# Nanobody mutations against septation protein SpoVG

The target is septation protein SpoVG from the Bacteroidota/Chlorobiota group.

Target sequence: MRVLNMKKFSGSNHLRAFFDVETTEEITIKGFKIADGKNGLFIAPPSDQDKNDKKKYWDKVKMPRELKEKLTTMALAEYEKLSG

Starting nanobody, numbered sequentially along the chain: QVQLAETGGGLVQPGGARTLSCAASESFLIFYSMGWYRQAPGKPRELVAEISSNGTTNYGDSLKGRFTISRDNAANTVNLQMNNLAPEDTALYYCNAALRVGPELFDYWGQGTQVTVSS

Predicted complex (target, then binder):
């Protein structure tokens, strides 16, 4: 599993970066996010909006907790490497 | 912090038209859902219109056709065109910007702009 194509955003909003994930099966999943929440930086998968409530989103990707924690560690490490 | 400033309120005659504008203090992020809500005295706040990051719109009941929401990313604004205004449209109109990232909802509101439709 690899973190790819990380793009950081400048500014003072909570959204910090997008990145993609390549699985061991060589599937690329686009549109993961890094955001700065109340407990610090975290990741989120790509999502769609709920058709009945624009503030409600549906994750396109589900991951076991252990895999999500591993991906979080990898993504935040890559994020810190991209200074600025 | 994202800051939102509403303009375009005021007094309008029945049947009249008005455009509300909401300016963001930073560039619009293409990932925010933007919206207009309104609240008349003694009433709950209600949805007027919302526009998703991909441009999909949704309107409060019976407002579609009279009200149109649009976003202008070059101007960092979201606009609400209101047509054929009636006294029941009198309210304080609020701009909203929302982004859900996983468990977190980042939600911002303007101070509101008053629209008063005289009879």
């Amino acid at each position: 599993m690899r973190v790819l194509n990380m793009k950081k955003f400048s500014g003072s909003n909570h959204l910090r970066a997008f990145f993609d994930v390549e699985t061991t099966e060589e599937i690329t999943i686009k549109g993961f996010k890094i955001a700065d929440g109340k407990n610090g930086l975290f990741i989120a998968p790509p999502s769609d909006q709920d058709k009945n409530d624009k503030k409600k989103y549906w994750d396109k990707v589900k991951m076991p907790r252990e895999l999500k924690e591993k991906l979080t560690t990898m993504a935040l490490a890559e994020y810190e490497k991209l200074s600025g | 912090q994202v800051q939102l400033a509403e303009t375009g309120g005021g007094l309008v005659q029945p049947g009249g038209a008005r455009t509300l504008s909401c300016a963001a203090s930073e560039s619009f992020l293409i990932f925010y859902s933007m919206g207009w809500y309104r609240q008349a005295p003694g009433k709950p706040r209600e949805l007027v219109a919302e526009i998703s990051s991909n441009g999909t719109t949704n309107y409060g009941d019976s407002l579609k056709g009279r009200f149109t929401i649009s976003r202008d990313n070059a101007a960092n604004t979201v606009n609400l065109q209101m047509n054929n205004l009636a006294p029941e449209d009198t309210a304080l109109y609020y701009c909203n910007a929302a982004l859900r990232v996983g468990p977190e909802l980042f939600d911002y509101w303007g101070q509101g702009t008053q629209v008063t439709v005289s009879s």

All structures and outcomes here are model predictions, with no experimental testing behind them.

## p.Ser27Gln

What does a longer polar side chain do in CDR1? Predicted affinity rises. Ser27 has no stable contact, and Gln27 only grazes target Ser10 and Gly11. However, binder Val2 now packs against target Asn13 and binder Glu26 hydrogen-bonds to it, so the benefit may be indirect. This mutant becomes the best design so far.

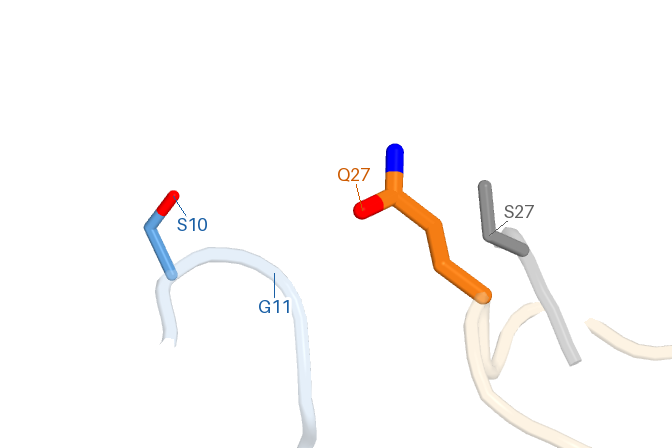
p.Ser27Gln near target Ser10 and Gly11, with the old side chain gray, the new one orange and target residues blue. Only one of the repeated predictions is pictured each time, with dashes for its possible hydrogen bonds; a bond that most other predictions lack is treated as absent in the text.

## p.Gln27Ser and p.Ala98Leu

What if serine returns to CDR1 while CDR3 gains a leucine? Predicted binding is weaker than for the best design so far. Binder Ala98 rested against target Lys55, but the mutant cannot be placed reliably. Either mutation could be responsible, and neither is kept.

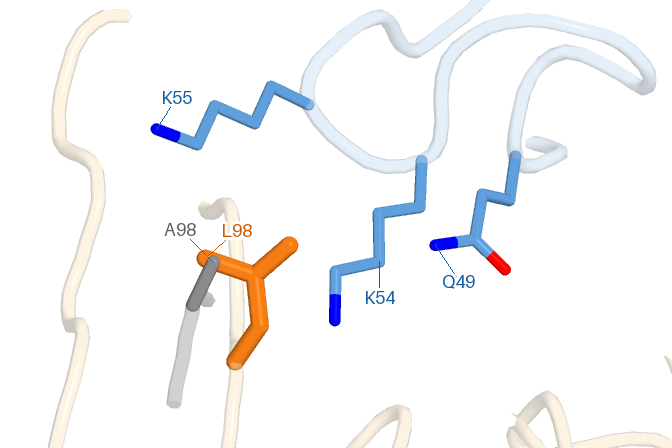
p.Ala98Leu with target Gln49, Lys54 and Lys55.

## p.Ala98Phe

How does an aromatic ring fare at this CDR3 position? Predicted affinity falls, so alanine stays. Phe98 meets target Gln49 and Lys54 instead of Lys55, while binder Val2 and Glu26 lose their hold on target Asn13. Extra bulk here may disturb the fit farther away.

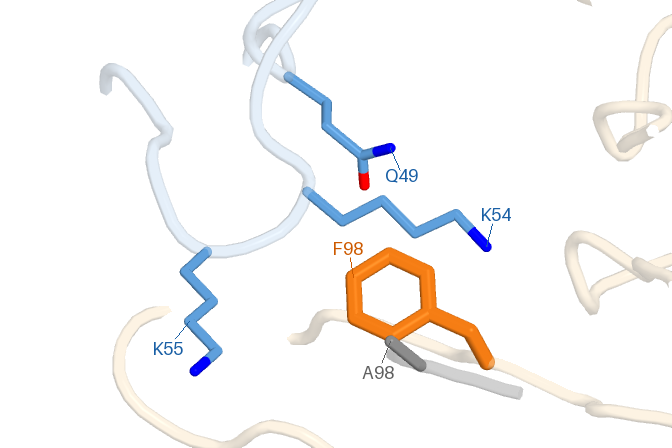
p.Ala98Phe beside target Gln49, Lys54 and Lys55.

## p.Phe31His and p.Asp107Tyr

What comes of histidine in CDR1 and tyrosine in CDR3? Predicted binding is far weaker, with no dependable pose. Binder Phe31 sat against hydrophobic target Phe9, Leu15 and Phe18, and binder Asp107 formed a salt bridge with target Lys55. A more polar ring and a lost charge could both hurt. The pair is dropped.

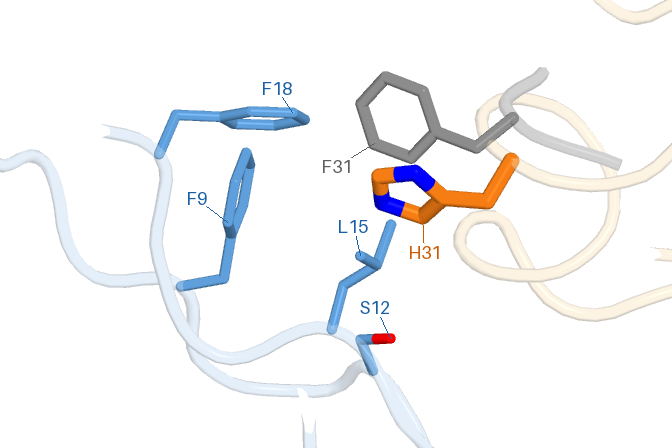
p.Phe31His overlaid on the earlier pose, with target Phe9, Leu15 and Phe18.

## p.Glu26Gln and p.Phe31Met

How does CDR1 respond to an amide and a flexible hydrophobic chain? Predicted affinity drops, and both mutations are discarded. Gln26 loses the hydrogen bonds that glutamate made to target Ser12 and Asn13. Met31 still covers target Phe9 and Leu15 but not Phe18. The acid, the ring or both may be needed.

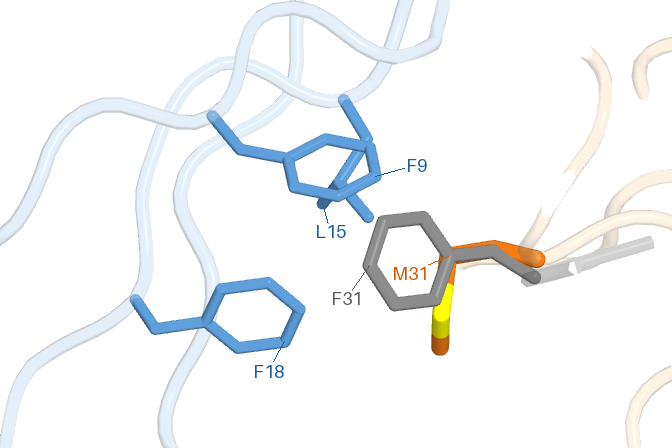
p.Phe31Met with target Phe9, Leu15 and Phe18.

## p.Asn58Phe and p.Pro103Arg

What about phenylalanine in CDR2 with arginine in CDR3? Predicted binding weakens, so neither stays. Binder position 58 has no lasting contact either way, and Arg103 gives up proline's light touch on target Phe42. Neighboring binder Glu104 loses contact with target Gly37 and the Lys38 backbone, perhaps because proline helped shape the loop.

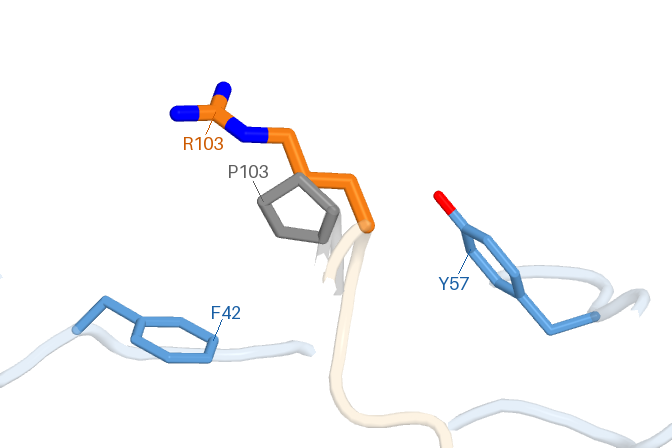
p.Pro103Arg near target Phe42 and Tyr57.

## p.Ser52Ala and p.Thr56Ser

Does trimming two CDR2 side chains matter? Predicted affinity is essentially unchanged. Binder Ala52 packs against target Lys54 and binder Ser56 hydrogen-bonds to it, but binder Tyr108 stops packing against target His14. Gains and losses may cancel, and the mutant is not adopted.

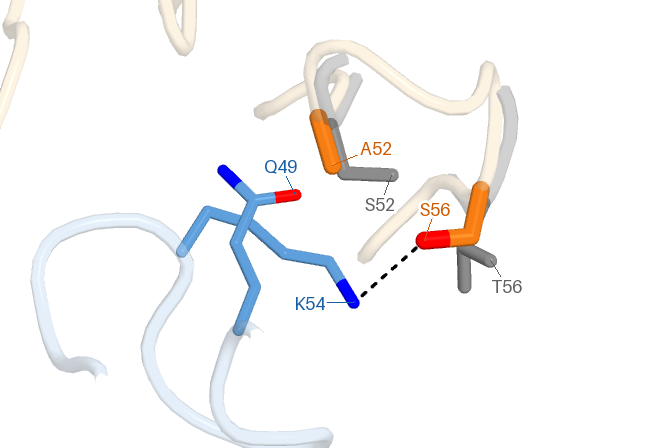
p.Ser52Ala and p.Thr56Ser with target Gln49 and Lys54.

## p.Glu26Thr and p.Ser33Gln

What happens with threonine and glutamine in CDR1? Predicted affinity falls steeply, and no convincing complex emerges. Binder Glu26 hydrogen-bonded to target Ser12 and Asn13, and binder Ser33 to target Gln49. The mutant thus alters polar contacts with two separate parts of the target, either of which might matter. It is set aside.

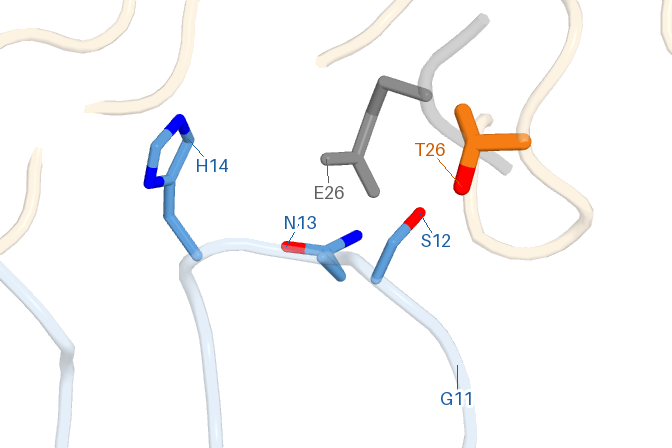
p.Glu26Thr by target Gly11, Ser12, Asn13 and His14.

## p.Gly102Ser and p.Leu105Phe

How do two larger side chains fare in CDR3? Predicted binding is much weaker and the pose is uncertain, so both are dropped. Binder Gly102 skimmed target Ala44, and binder Leu105 lay against target Lys55. The loop may need glycine's flexibility or lack room for a ring, but the contacts cannot settle this.

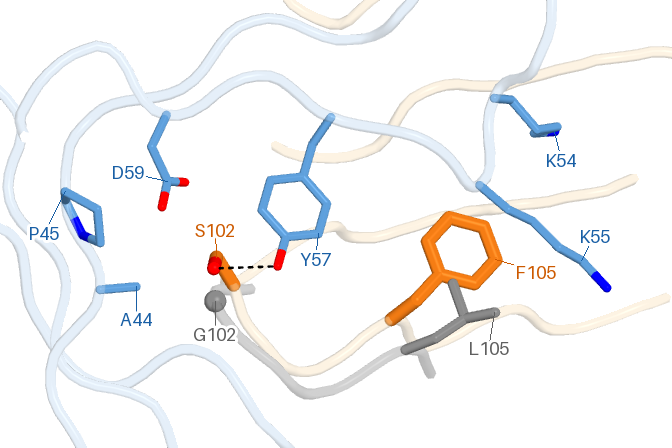
p.Gly102Ser and p.Leu105Phe with target Ala44, Lys55 and Tyr57.

## p.Ser33Phe and p.Glu50Gln

What follows from adding a ring to CDR1 and removing a charge from CDR2? Predicted binding is stronger. Ser33 contacted target Gln49 and Lys54, whereas Phe33 spreads across Gln49 and the loop from Lys51 to Lys54. Binder position 50 trades packing on target Lys54 for a hydrogen bond to the target's Asn52 backbone.

Even a polar loop offers backbone and side-chain carbons for a ring to rest on, which may explain the gain, though neither mutation is tested alone. Both enter the best design so far.

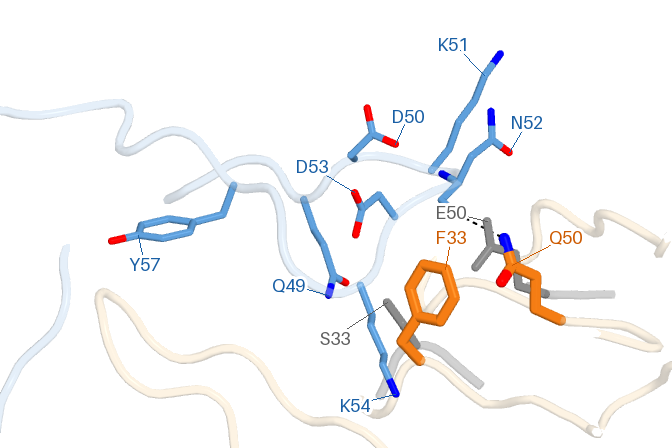
p.Ser33Phe and p.Glu50Gln with the target stretch from Gln49 to Lys54.

## p.Glu104Leu

What does swapping an acid for leucine do in CDR3? Predicted affinity falls sharply. Both side chains pack against target Phe42, but the nanobody shifts, and binder Val2 and Glu26 lose contacts around target Ser12 and Asn13. Leucine might seem a natural partner for a ring, and the local contacts do not explain the shift. Glutamate stays.

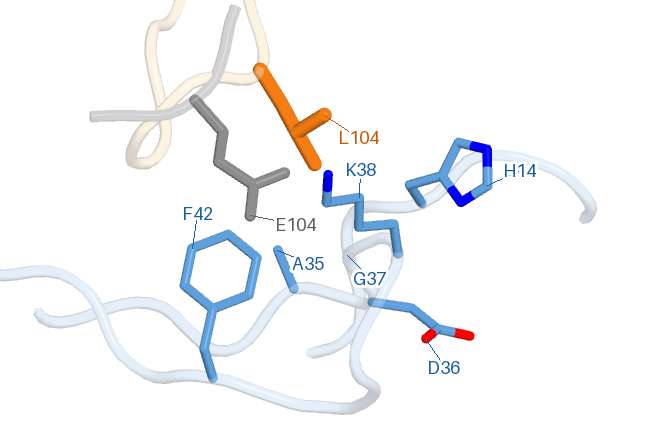
p.Glu104Leu near target Gly37, Lys38 and Phe42.

## p.Glu26Asp and p.Phe28Tyr

How do a shorter acid and an added hydroxyl affect CDR1? Predicted affinity rises. Asp26 preserves the hydrogen bonds to target Ser12 and the Asn13 backbone. Tyr28 keeps phenylalanine's packing on target Phe9, Gly11 and Ser12 and adds a hydrogen bond to the Ser10 backbone. That bond is a plausible cause, though the pair shares the credit. This is now the best design so far.

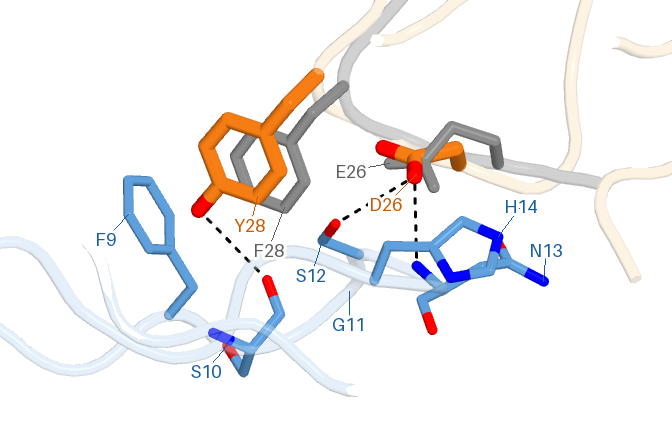
p.Glu26Asp and p.Phe28Tyr along target Phe9 to His14.

## p.Gln27Tyr and p.Tyr28Ser

What if the CDR1 tyrosine moves back one position, leaving serine behind? Predicted binding is far weaker, and the mutant is discarded. Tyr27 lies along target Gly11 to Asn13, but the backbone hydrogen bond from Gln27 to target Gly11 is gone. Ser28 only brushes target Phe9, and binder Asp26 loses its hydrogen bonds. The ring's exact position appears to matter.

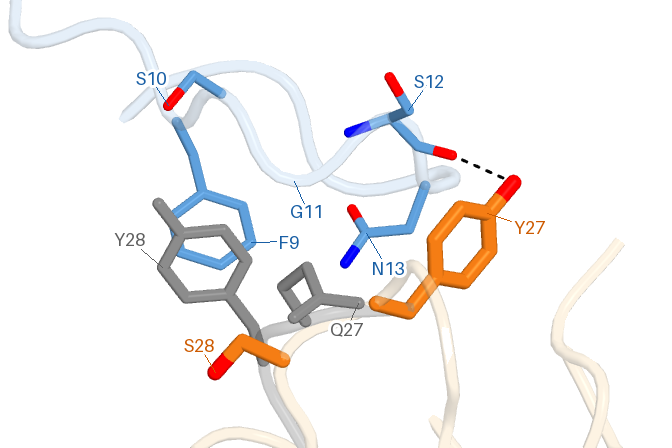
p.Gln27Tyr and p.Tyr28Ser along target Phe9 to Asn13.

## p.Phe33Tyr and p.Tyr108Arg

What results from tyrosine in CDR1 and arginine in CDR3? Predicted affinity plunges, leaving no trustworthy pose. Binder Phe33 covered the target's Lys51 to Lys54 loop, while binder Tyr108 packed against and hydrogen-bonded to target His14. The extra hydroxyl may crowd the loop, or arginine may suit histidine poorly. Neither mutation is retained.

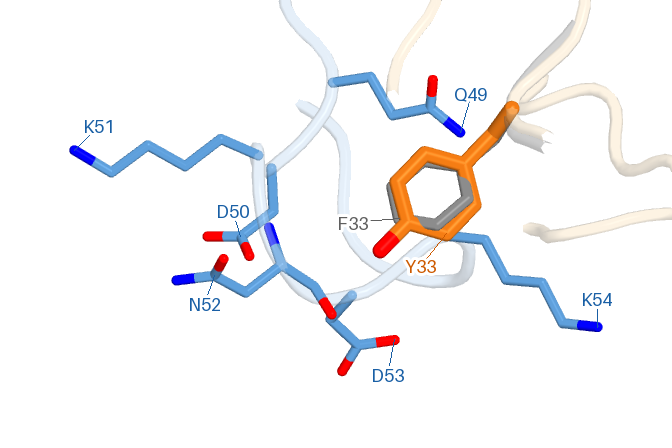
p.Phe33Tyr superimposed on the earlier pose, with target Gln49 to Lys54.

## p.Phe33Asn and p.Tyr108Asn

How does asparagine fare at both positions? Predicted binding is again much weaker, with no reliable placement, so both rings stay. A small amide probably cannot supply their broad packing against the target's Lys51 to Lys54 loop and His14. Because both mutants alter both positions, the individual contributions remain unknown.

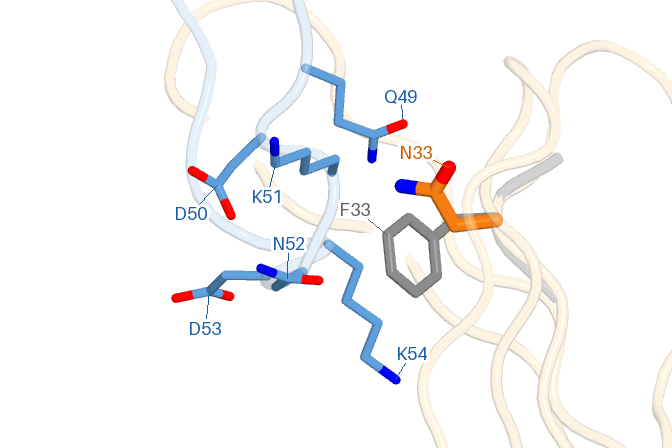
p.Phe33Asn laid over the earlier pose, with target Gln49 to Lys54.

## p.Tyr28Thr and p.Val101Arg

What do threonine in CDR1 and arginine in CDR3 bring? Predicted affinity falls a long way, and the binding geometry is unresolved. Threonine removes the ring that lay against target Phe9. Binder Val101 nestled against target Lys33, Ala35 and Phe42, where arginine would bring bulk and a positive charge near lysine. Either could be costly, and both are dropped.

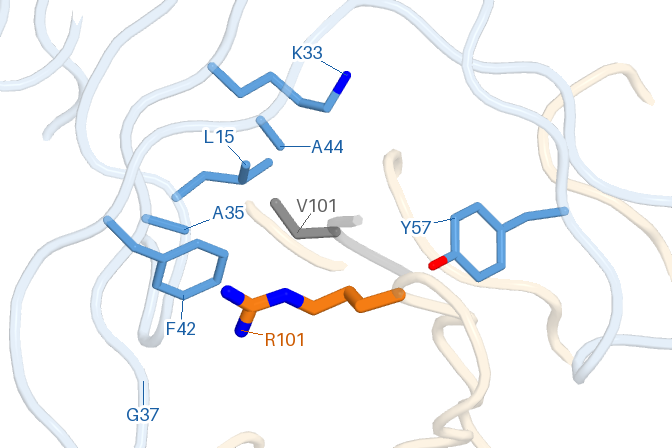
p.Val101Arg placed on the earlier pose, with target Lys33, Ala35 and Phe42.

## p.Asp26Glu and p.Arg100Ala

What if glutamate returns to CDR1 while CDR3 loses its arginine? Predicted binding is weaker, so neither is kept. Glu26 hydrogen-bonds to target Asn13 but loses Ser12. Arg100 hydrogen-bonded to the target's Lys55 backbone and packed against Lys55 and Tyr57, whereas Ala100 hardly reaches Lys54 and Tyr57. Arginine's length probably matters, although the acid swap may contribute.

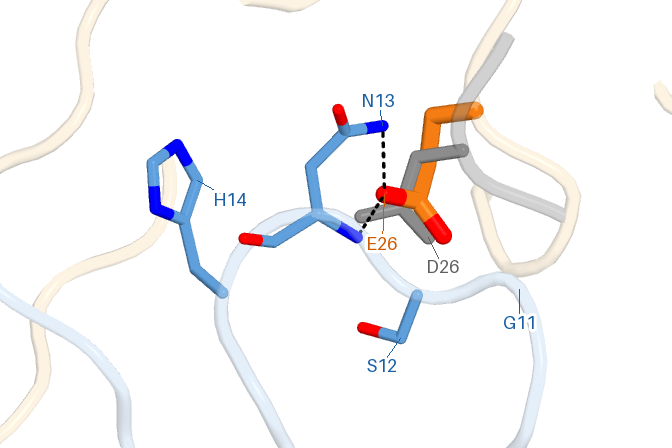
p.Asp26Glu with target Gly11, Ser12, Asn13 and His14.

## The design and its target

The best design overall carries p.Glu26Asp, p.Ser27Gln, p.Phe28Tyr, p.Ser33Phe and p.Glu50Gln. Its predicted binding is far stronger than the starting nanobody's, and its interface is modelled with confidence.

Final sequence: QVQLAETGGGLVQPGGARTLSCAASDQYLIFYFMGWYRQAPGKPRELVAQISSNGTTNYGDSLKGRFTISRDNAANTVNLQMNNLAPEDTALYYCNAALRVGPELFDYWGQGTQVTVSS

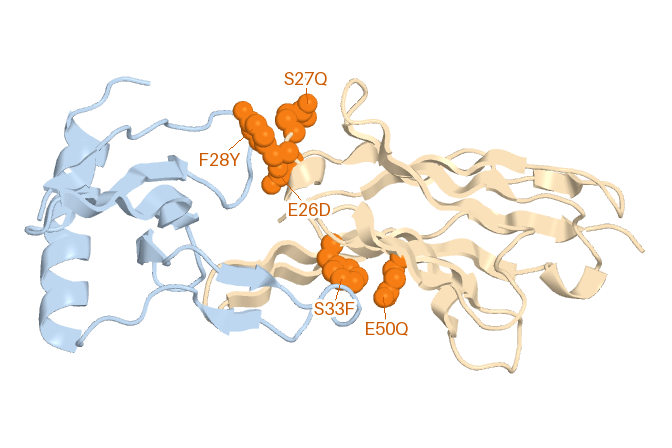
The final complex, with the target pale blue, the binder pale orange and side chains that differ from the start as orange spheres.

Along the target's Phe9 to Phe18 stretch, the predictions favor hydrogen bonding combined with aromatic packing. Binder Asp26 and the Gln27 backbone supply polar contacts, Tyr28 supplies both kinds, and Phe31 covers the hydrophobic patch. Binder Tyr108 pairs with target His14.

Around the target's Gln49 to Tyr57 stretch, they favor binder Phe33 for broad packing, neutral Gln50 for a backbone hydrogen bond, small Ala98 and long Arg100. Binder Asp107 provides a salt bridge, now with target Lys54. At target Phe42, the favored design uses compact Val101, acidic Glu104 and aromatic Phe106, the last of which is never varied.

The clearest things to avoid in the binder are phenylalanine at 98 and leucine at 104, each of which lowers predicted affinity alone. Paired mutations also argue, less directly, against removing the rings at 28, 31, 33 and 108, neutralizing the acid at 26, or replacing residues 100 to 103 in CDR3.